The target was a bacterial endo-arabinase.

Target sequence: MKLTVFTVIGLLIALTGYSQSIPDTTAIKQLLEKESTTFRNGDVKGHAECWKIQPYSRIVISTTDGKIIEVPPAIMINPPASMMGGGGTFTNSNYKISVMGNSAWLSHEEESVSKEGKKTYSIEFKMLEKINGDWKIVGMSIHAFNKQ

Starting nanobody, numbered sequentially along the chain: QVQLVESGGGSVQAGGSLRLSCAASGTTDYILAMGWFRQAPGKEREGVAALFTIGGSTYYADSVKGRFTVSLDNAKNTVYLQMNSLKPEDTALYYCAALVVRLVRSPRNDGGFYWGQGTQVTVSA

Predicted structure:
């Protein structure tokens, strides 16, 4: 009886600490894959589910032709009809992720290949929050370029 | 102040063609999307065709696919709608719309969704 009670307390402490670290990183990568997939497939609802618009949310894009634009975050929930569904594929790589409780920030690279085979590259920075057990993107900065 | 000016509407017999134009002016900010909506009498306004300026992807309503083509002249900030094989059910007031976003370092923020005044298209049987 005494050993059983002590073992249970120790196990709960270890499981709590372990679970928070490992599932968060995996869940965040899955969120980013979902966001990029739903964008290309024209799944407006699924894409919107990846986002939580906060008062401090901000989206900045550096375009391949050297423009720096600020996109209203509401567009990620209610996009113009032509924004999503362009198809193509993507590969995310070189993740750097920092998770602190219910907050995270990250960067990663992306190779995007259009339906026509045109390649575009970016380095992307994202701020995330865990809300009701689910990770959400709350802001990002995209820096697009052509390797050619 | 952002202005959208449509042109090219008119009357045509079924099977005919029309080309609508819409020029955007009055901003130095970035036009992220441009497109066309229409409203027939007694019906709600519906999206017809649109173009996303980053990457050039397009949207078409199912009722116009294969008959209508949207295009953009970036140098003129002008979107076009080529309407072929017109049907009486295409009769509507056609509105140009543009989504403008802030260009960073611009002294103004013209961000918003803007509408033209509309141009009438009438297709007779």
């Amino acid at each position: 009886m005494k050993l059983t009670v002590f073992t249970v307390i120790g196990l709960l402490i270890a499981l709590t600490g372990y679970s928070q670290s490992i599932p968060d990183t995996t869940a965040i990568k899955q969120l980013l894959e979902k966001e990029s997939t739903t964008f290309r497939n024209g799944d407006v609802k699924g894409h919107a589910e990846c986002w939580k618009i906060q008062p401090y949310s901000r989206i900045v894009i550096s375009t391949t032709d050297g423009k720096i634009i600020e996109v209203p975050p509401a567009i990620m929930i209610n996009p113009p009809a032509s924004m999503m569904g362009g198809g193509g594929t993507f590969t995310n790589s070189n993740y750097k992720i920092s998770v602190m409780g219910n907050s995270a920030w990250l960067s990663h690279e992306e190779e995007s290949v259009s339906k026509e085979g045109k390649k575009t590259y970016s380095i992307e920075f994202k701020m995330l929050e865990k809300i009701n057990g689910d990770w959400k993107i709350v802001g990002m900065s995209i820096h697009a370029f052509n390797k050619q | 102040q952002v202005q959208l000016v449509e042109s090219g509407g008119g009357s045509v017999q079924a099977g005919g063609s029309l080309r609508l134009s819409c020029a955007a002016s009055g901003t130095t900010d970035y036009i992220l999307a441009m497109g066309w909506f229409r409203q027939a009498p007694g019906k709600e306004r519906e999206g017809v065709a649109a173009l996303f300026t980053i990457g050039g992807s397009t949207y078409y309503a199912d009722s116009v696919k294969g008959r209508f083509t949207v295009s953009l002249d970036n140098a003129k900030n002008t979107v076009y709608l080529q309407m072929n094989s017109l049907k009486p059910e295409d009769t509507a007031l056609y509105y140009c719309a543009a989504l403008v976003v802030r260009l960073v370092r611009s002294p103004r923020n013209d961000g918003g969704f803007y509408w033209g005044q509309g141009t009438q298209v009438t297709v007779s049987a």

The structures and binding outcomes described here were all computed, and none was measured.

## Step 1: Leu51 to Phe, Arg102 to Lys

In the starting nanobody, the initial reference, Leu51 (CDR2) grazed the target's Ser82. Arg102 (CDR3) made a salt bridge and a backbone hydrogen bond with target Glu70, near the like-charged target Arg58. Predicted affinity decreased.

Lys102 kept the backbone bond but lost the salt bridge, Phe51 made no lasting contact, and the binder shifted. Lysine's smaller charged group may have suited Glu70 less well, though either mutation could have been responsible.

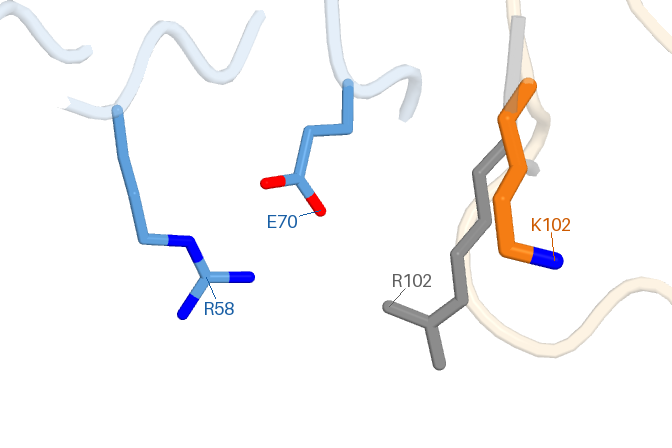
Arg102 to Lys beside target Arg58 and Glu70, with the old side chain gray, the new one orange and target residues blue. These views use one predicted model apiece and draw its polar contacts as dashes; a bond that most other predictions lack is treated as absent in the text.

## Step 2: Tyr59 to Arg, Leu103 to Arg

Tyr59 (CDR2) rested on the target's Ala81 and Ser82, and Leu103 (CDR3) on its Lys67. The result was a large predicted loss.

No reliable binding arrangement emerged. Placing arginine beside the positive Lys67 was one plausible cause.

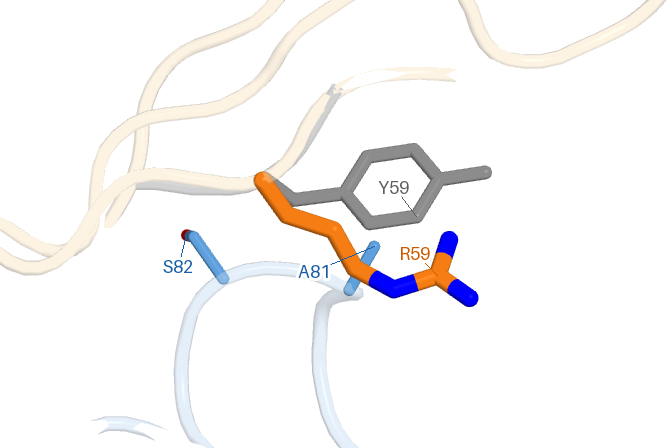
Tyr59 to Arg near target Ala81 and Ser82, with the variant laid onto the earlier design's pose.

## Step 3: Leu51 to Ala, Ser57 to Gln

Leu51 lay at the edge of the target's Ser82, whose backbone was hydrogen-bonded to Ser57 (CDR2). Computed binding went down sharply.

Neither new residue held a contact, and the binder's Phe52 also lost its bond to Ser82. Glutamine may have been too long to replace serine's close approach to the backbone.

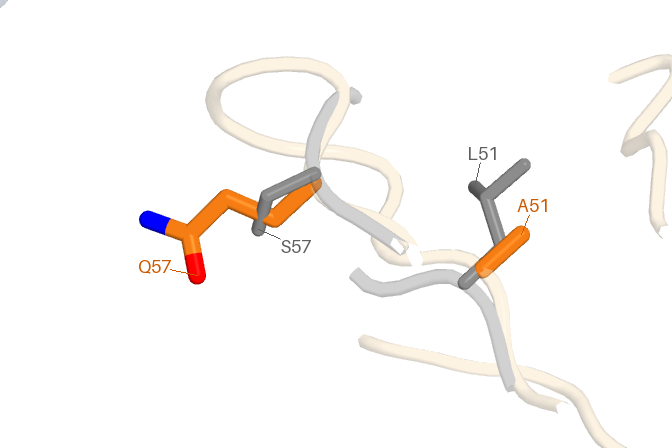
Ser57 to Gln and Leu51 to Ala, with the old binder laid onto the new pose and no target residue near enough to draw.

## Step 4: Ala33 to Leu, Leu103 to Tyr

Ala33 (CDR1) touched the target's Pro80, while Leu103 leaned on its Lys67. This variant came out far behind in the prediction.

Both side chains had grown, but the complex was too uncertain to show whether either fitted badly.

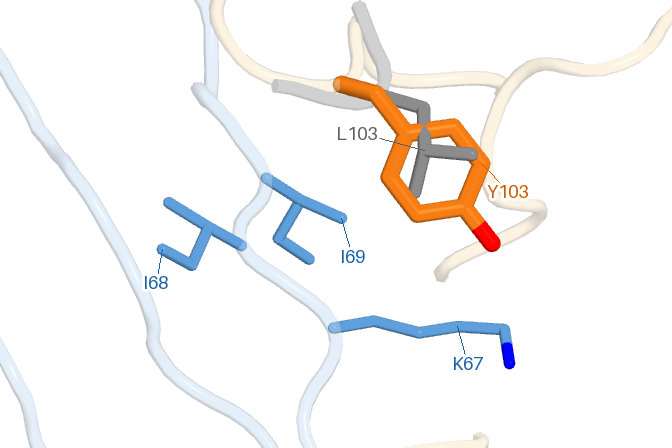
Leu103 to Tyr beside target Lys67, Ile68 and Ile69.

## Step 5: Ser57 to Val, Arg102 to Tyr

Ser57 bonded to the backbone of target Ser82, and Arg102 paired with target Glu70. The mutations were expected to reduce affinity greatly.

The binder found no dependable placement. Valine has no hydroxyl and tyrosine no positive charge, so the missing polar interactions were a likely cause.

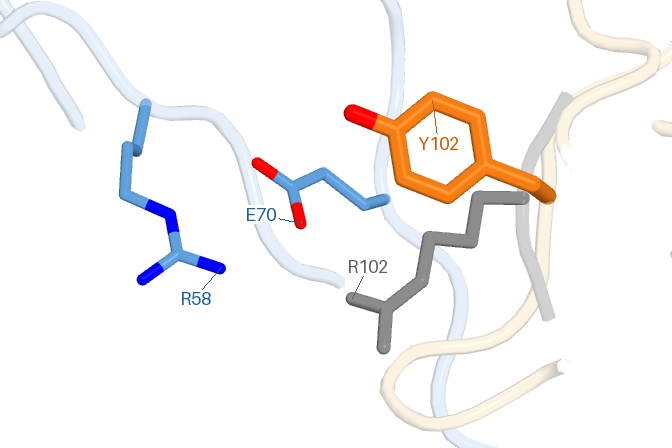
Arg102 to Tyr near target Arg58 and Glu70.

## Step 6: Leu32 to Ile, Tyr59 to Arg

Leu32 (CDR1) brushed the target's Ile69 and Ile75, and Tyr59 covered its Ala81 and Ser82. Computed binding went down.

Ile32 remained peripheral. Arg59 stayed on Ser82 and bonded to the backbone of target Met84, but the binder's Phe52 and Ser57 lost their bonds to Ser82. The new bond apparently did not make up for the other changes.

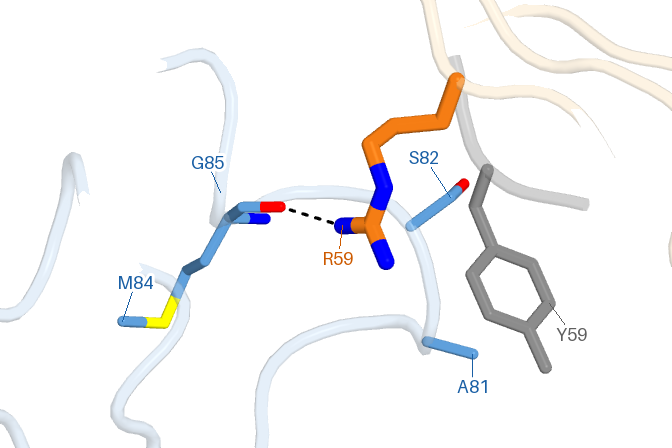
Tyr59 to Arg among target Ala81, Ser82, Met84 and Gly85.

## Step 7: Ala33 to Phe, Val101 to Ala

Ala33 met the target's Pro80, and Val101 (CDR3) sat against its Ile69 and Pro72. The pair came out behind in the prediction.

The binder moved, putting Phe33 on target Ser82 and Met83, and Ala101 on target Ile69 and Val71. Alanine probably covered this hydrophobic strand less fully than valine, although the ring at 33 may also have mattered.

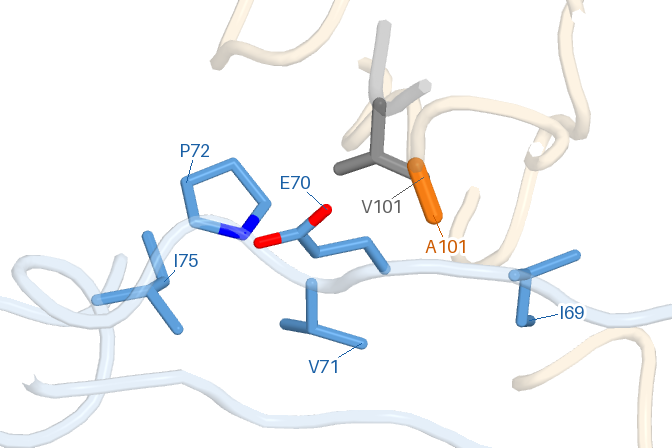
Val101 to Ala beside target Ile69, Val71 and Pro72.

## Step 8: Leu51 to Tyr, Leu99 to Phe

Leu51 only skimmed the target's Ser82, whereas Leu99 (CDR3) nestled against its Ile75 and Pro80. Predicted affinity fell.

Tyr51 made no stable contact, and Phe99 exchanged Pro80 for target Met83 as the binder shifted. Every replacement of Leu51 had accompanied a loss, hinting at a role in supporting CDR2, though none was tested alone.

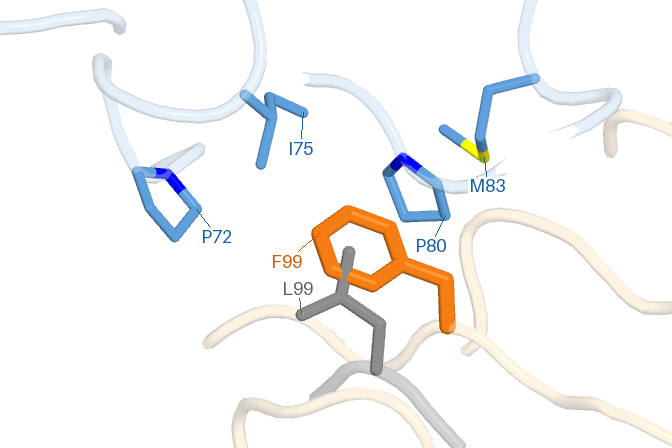
Leu99 to Phe among target Pro72, Ile75, Pro80 and Met83.

## Step 9: Ala33 to Pro, Phe52 to Arg

Ala33 touched target Pro80. Phe52 (CDR2) lay on target Ser82 and Met83, and its backbone bonded to Ser82. A large predicted loss followed.

The model gave no trustworthy complex. Proline may have strained CDR1, or arginine's charge may have been unwelcome against methionine.

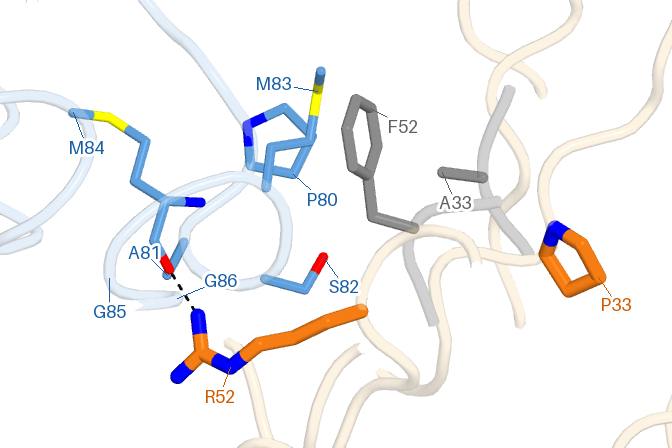
Phe52 to Arg and Ala33 to Pro along the target loop from Pro80 to Gly86.

## Step 10: Tyr30 to Ile, Leu99 to Phe

Tyr30 (CDR1) spanned the target's Lys67 and Ile69, and Leu99 contacted its Ile75 and Pro80. Predicted affinity decreased steeply.

No convincing arrangement remained. Phe99 had still allowed one in step 8, so suspicion fell on Ile30, which lacked tyrosine's broad, flat face.

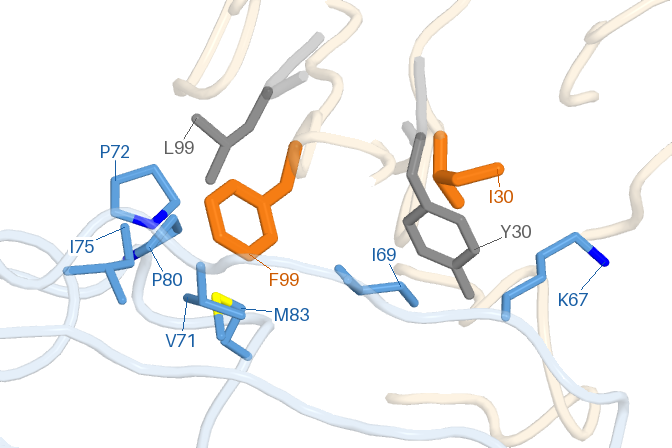
Leu99 to Phe and Tyr30 to Ile near target Lys67, Ile69, Ile75 and Pro80.

## Step 11: Ala33 to His, Leu103 to Met

Ala33 sat on the target's Pro80 and Leu103 on its Lys67. Computed binding went up, and this variant became the reference.

His33 lay against target Met83, while Met103 stayed on Lys67, where its flexible, uncharged chain could plausibly follow the lysine's hydrocarbon stem. The binder's Tyr30, Phe37 and Phe52 picked up target Thr63, Ala81 and Phe39, respectively. This wider packing may explain the gain, but neither mutation could be credited alone.

Phe52 and Ser57 lost their bonds to target Ser82 here too, so that change alone could not explain the earlier losses.

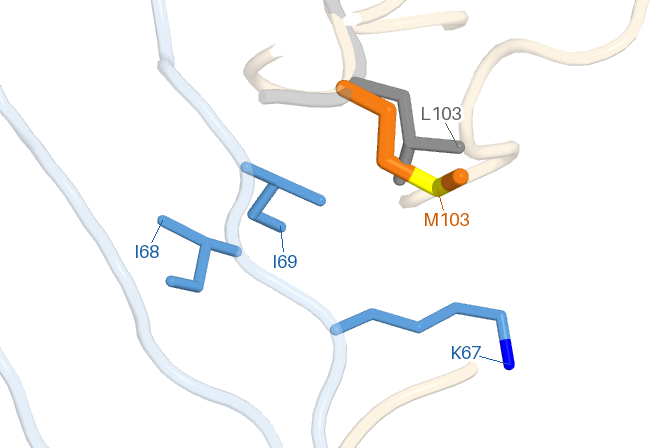
Leu103 to Met beside target Lys67, Ile68 and Ile69.

## Step 12: Tyr30 to Ile, Phe113 to Glu

In the new reference, Tyr30 touched target Thr63, Lys67 and Ile69, and Phe113 (CDR3) lay on target Pro80. The variant came out far behind in the prediction.

Its placement was unresolved. Aromatic rings stack well on proline, and glutamate was probably a poor substitute, but Ile30 had also featured in a large predicted loss before.

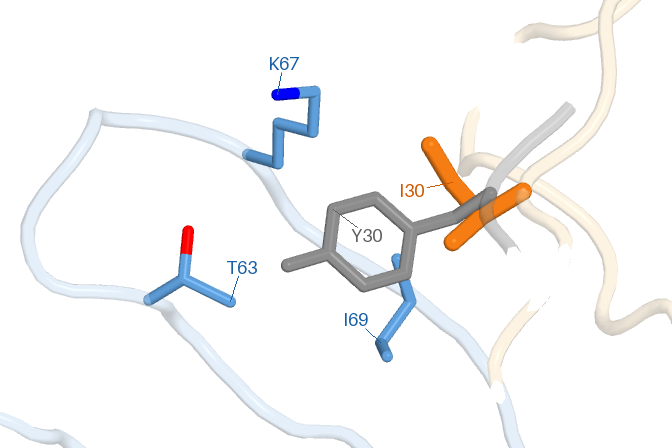
Tyr30 to Ile against target Thr63, Lys67 and Ile69.

## Step 13: Phe52 to Arg, Gly112 to Lys

Phe52 contacted the target's Phe39 and Met83, while Gly112 (CDR3) had no regular partner. These mutations were expected to reduce affinity substantially.

As with Arg52 in step 9, no credible complex formed, suggesting that this hydrophobic patch disfavored a charge. Replacing glycine could also have disturbed CDR3.

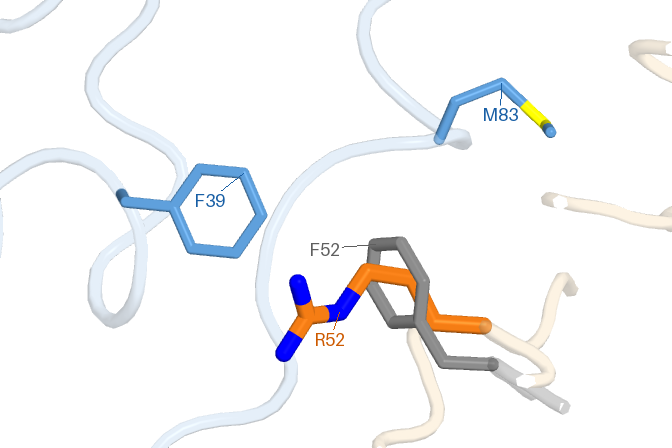
Phe52 to Arg beside target Phe39 and Met83.

## Step 14: Tyr59 to Asn, Val101 to Gln

Tyr59 rested on target Ser82, and Val101 on target Ile69 and Val71. Computed binding dropped a long way.

The model could not settle on a position. Glutamine's polar amide probably matched the hydrophobic strand poorly, and asparagine offered less surface than tyrosine.

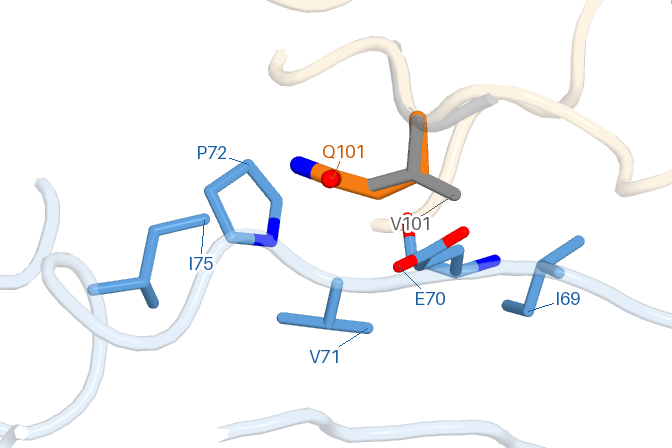
Val101 to Gln near target Ile69, Val71 and Pro72.

## Step 15: Tyr59 to His, Phe113 to Ile

Tyr59 contacted the target's Ser82 and Phe113 its Pro80. The outcome was a predicted loss.

His59 kept Ser82 and added packing and a hydrogen bond to the backbone of target Gly85, while Ile113 stayed on Pro80. The contacts did not explain the decline.

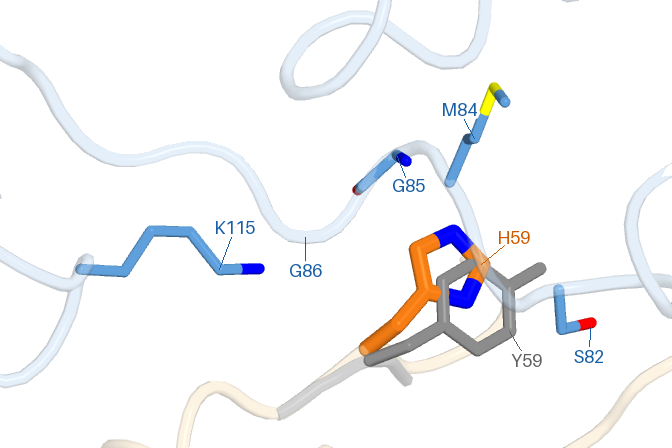
Tyr59 to His near target Ser82, Gly85 and Gly86.

## Step 16: Tyr59 to Leu, Met103 to Tyr

Tyr59 lay against target Ser82 and Met103 against target Lys67. Predicted affinity decreased.

Leu59 retained Ser82, and Tyr103 reached both Lys67 and target Ile69. However, the binder's Arg102 came close to target Arg58, and their repulsion may have offset the added packing.

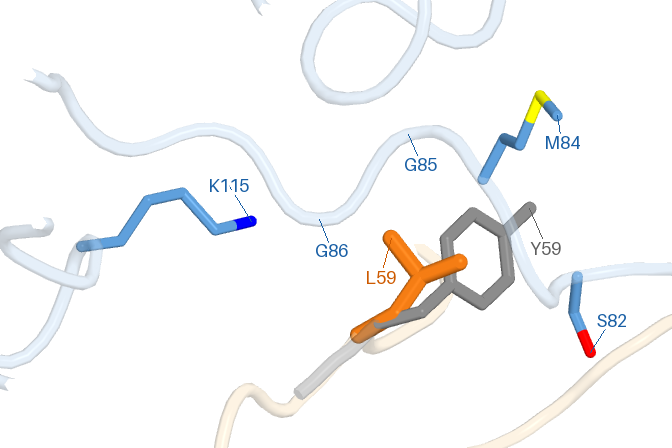
Tyr59 to Leu near target Ser82, Met84 and Gly85.

## Step 17: Leu32 to Met, Val101 to Tyr

Leu32 lightly touched the target's Ile69 and Val71, which Val101 contacted more closely. The prediction put this variant far behind.

No reliable complex was obtained. Tyrosine may have been too bulky at 101, where smaller and more polar replacements had also accompanied losses.

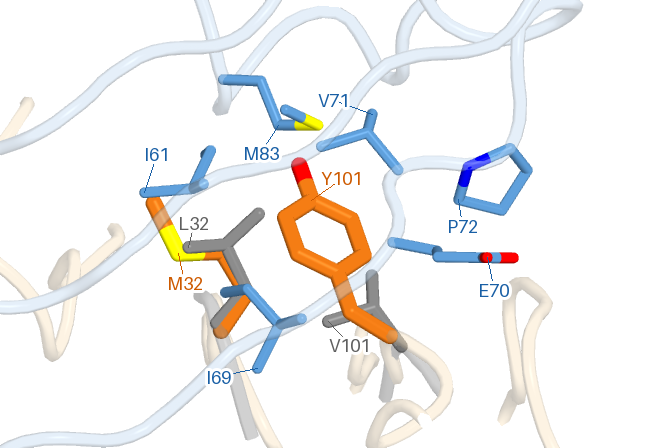
Val101 to Tyr and Leu32 to Met near target Ile69, Val71 and Met83.

## Step 18: Ala50 to Thr, Thr58 to Asp

In CDR2, Ala50 just reached target Ser82. Thr58 hydrogen-bonded to target Glu116 and, through its backbone, to target Lys115. There was a predicted gain, and both mutations were kept.

Thr50 bonded to the backbone of Ser82, and the binder's Ser57 gained bonds to the backbones of target Gly86 and Gly87. Asp58 lost threonine's bonds and sat near the like-charged Glu116. Better anchoring of the target loop probably outweighed that cost, although the two mutations were not separated.

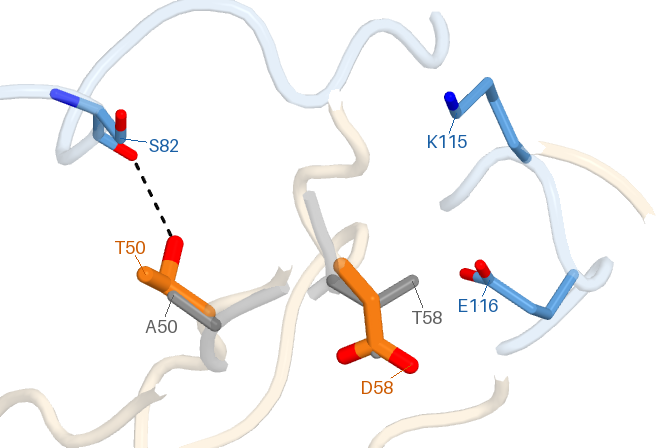
Thr58 to Asp and Ala50 to Thr near target Ser82, Lys115 and Glu116.

## The best design and what the target favored

The design from step 18 was the best overall, carrying Ala33 to His, Ala50 to Thr, Thr58 to Asp and Leu103 to Met. It came out far ahead of the start in the prediction, with a confidently modelled interface.

Final sequence: QVQLVESGGGSVQAGGSLRLSCAASGTTDYILHMGWFRQAPGKEREGVATLFTIGGSDYYADSVKGRFTVSLDNAKNTVYLQMNSLKPEDTALYYCAALVVRMVRSPRNDGGFYWGQGTQVTVSA

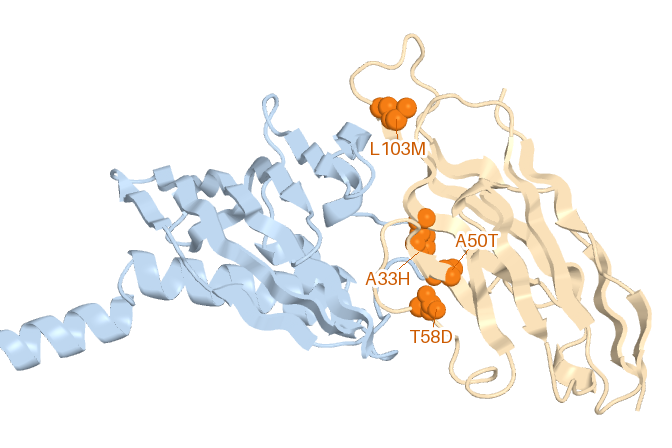
The final complex, with the target pale blue, the binder pale orange and side chains differing from the start as orange spheres.

Along the target strand from Lys67 to Val71, the predictions favored a broad aromatic at binder position 30, a compact hydrophobic valine at 101 and a flexible, uncharged chain at 103. The binder's Arg102 supplied the salt bridge to target Glu70, and its backbone and that of Val104 paired with the strand.

Around the target's Phe39, Ile75 and Pro80 to Met83, they favored packing by the binder's Leu99 and the rings of His33, Phe37, Phe52, Tyr59 and Phe113. Small hydroxyl side chains at binder positions 50 and 57 suited the loop backbone at target Ser82, Gly86 and Gly87. Asp58 belonged to the best design, but nothing showed that its charge helped.

Because mutations came in pairs, the cautions were tentative. The predictions argued against charges at binder positions 52, 103 and 113, against replacing Tyr30, Leu51, Tyr59, Val101 or Arg102, and against trading Ser57 for a longer or nonpolar side chain.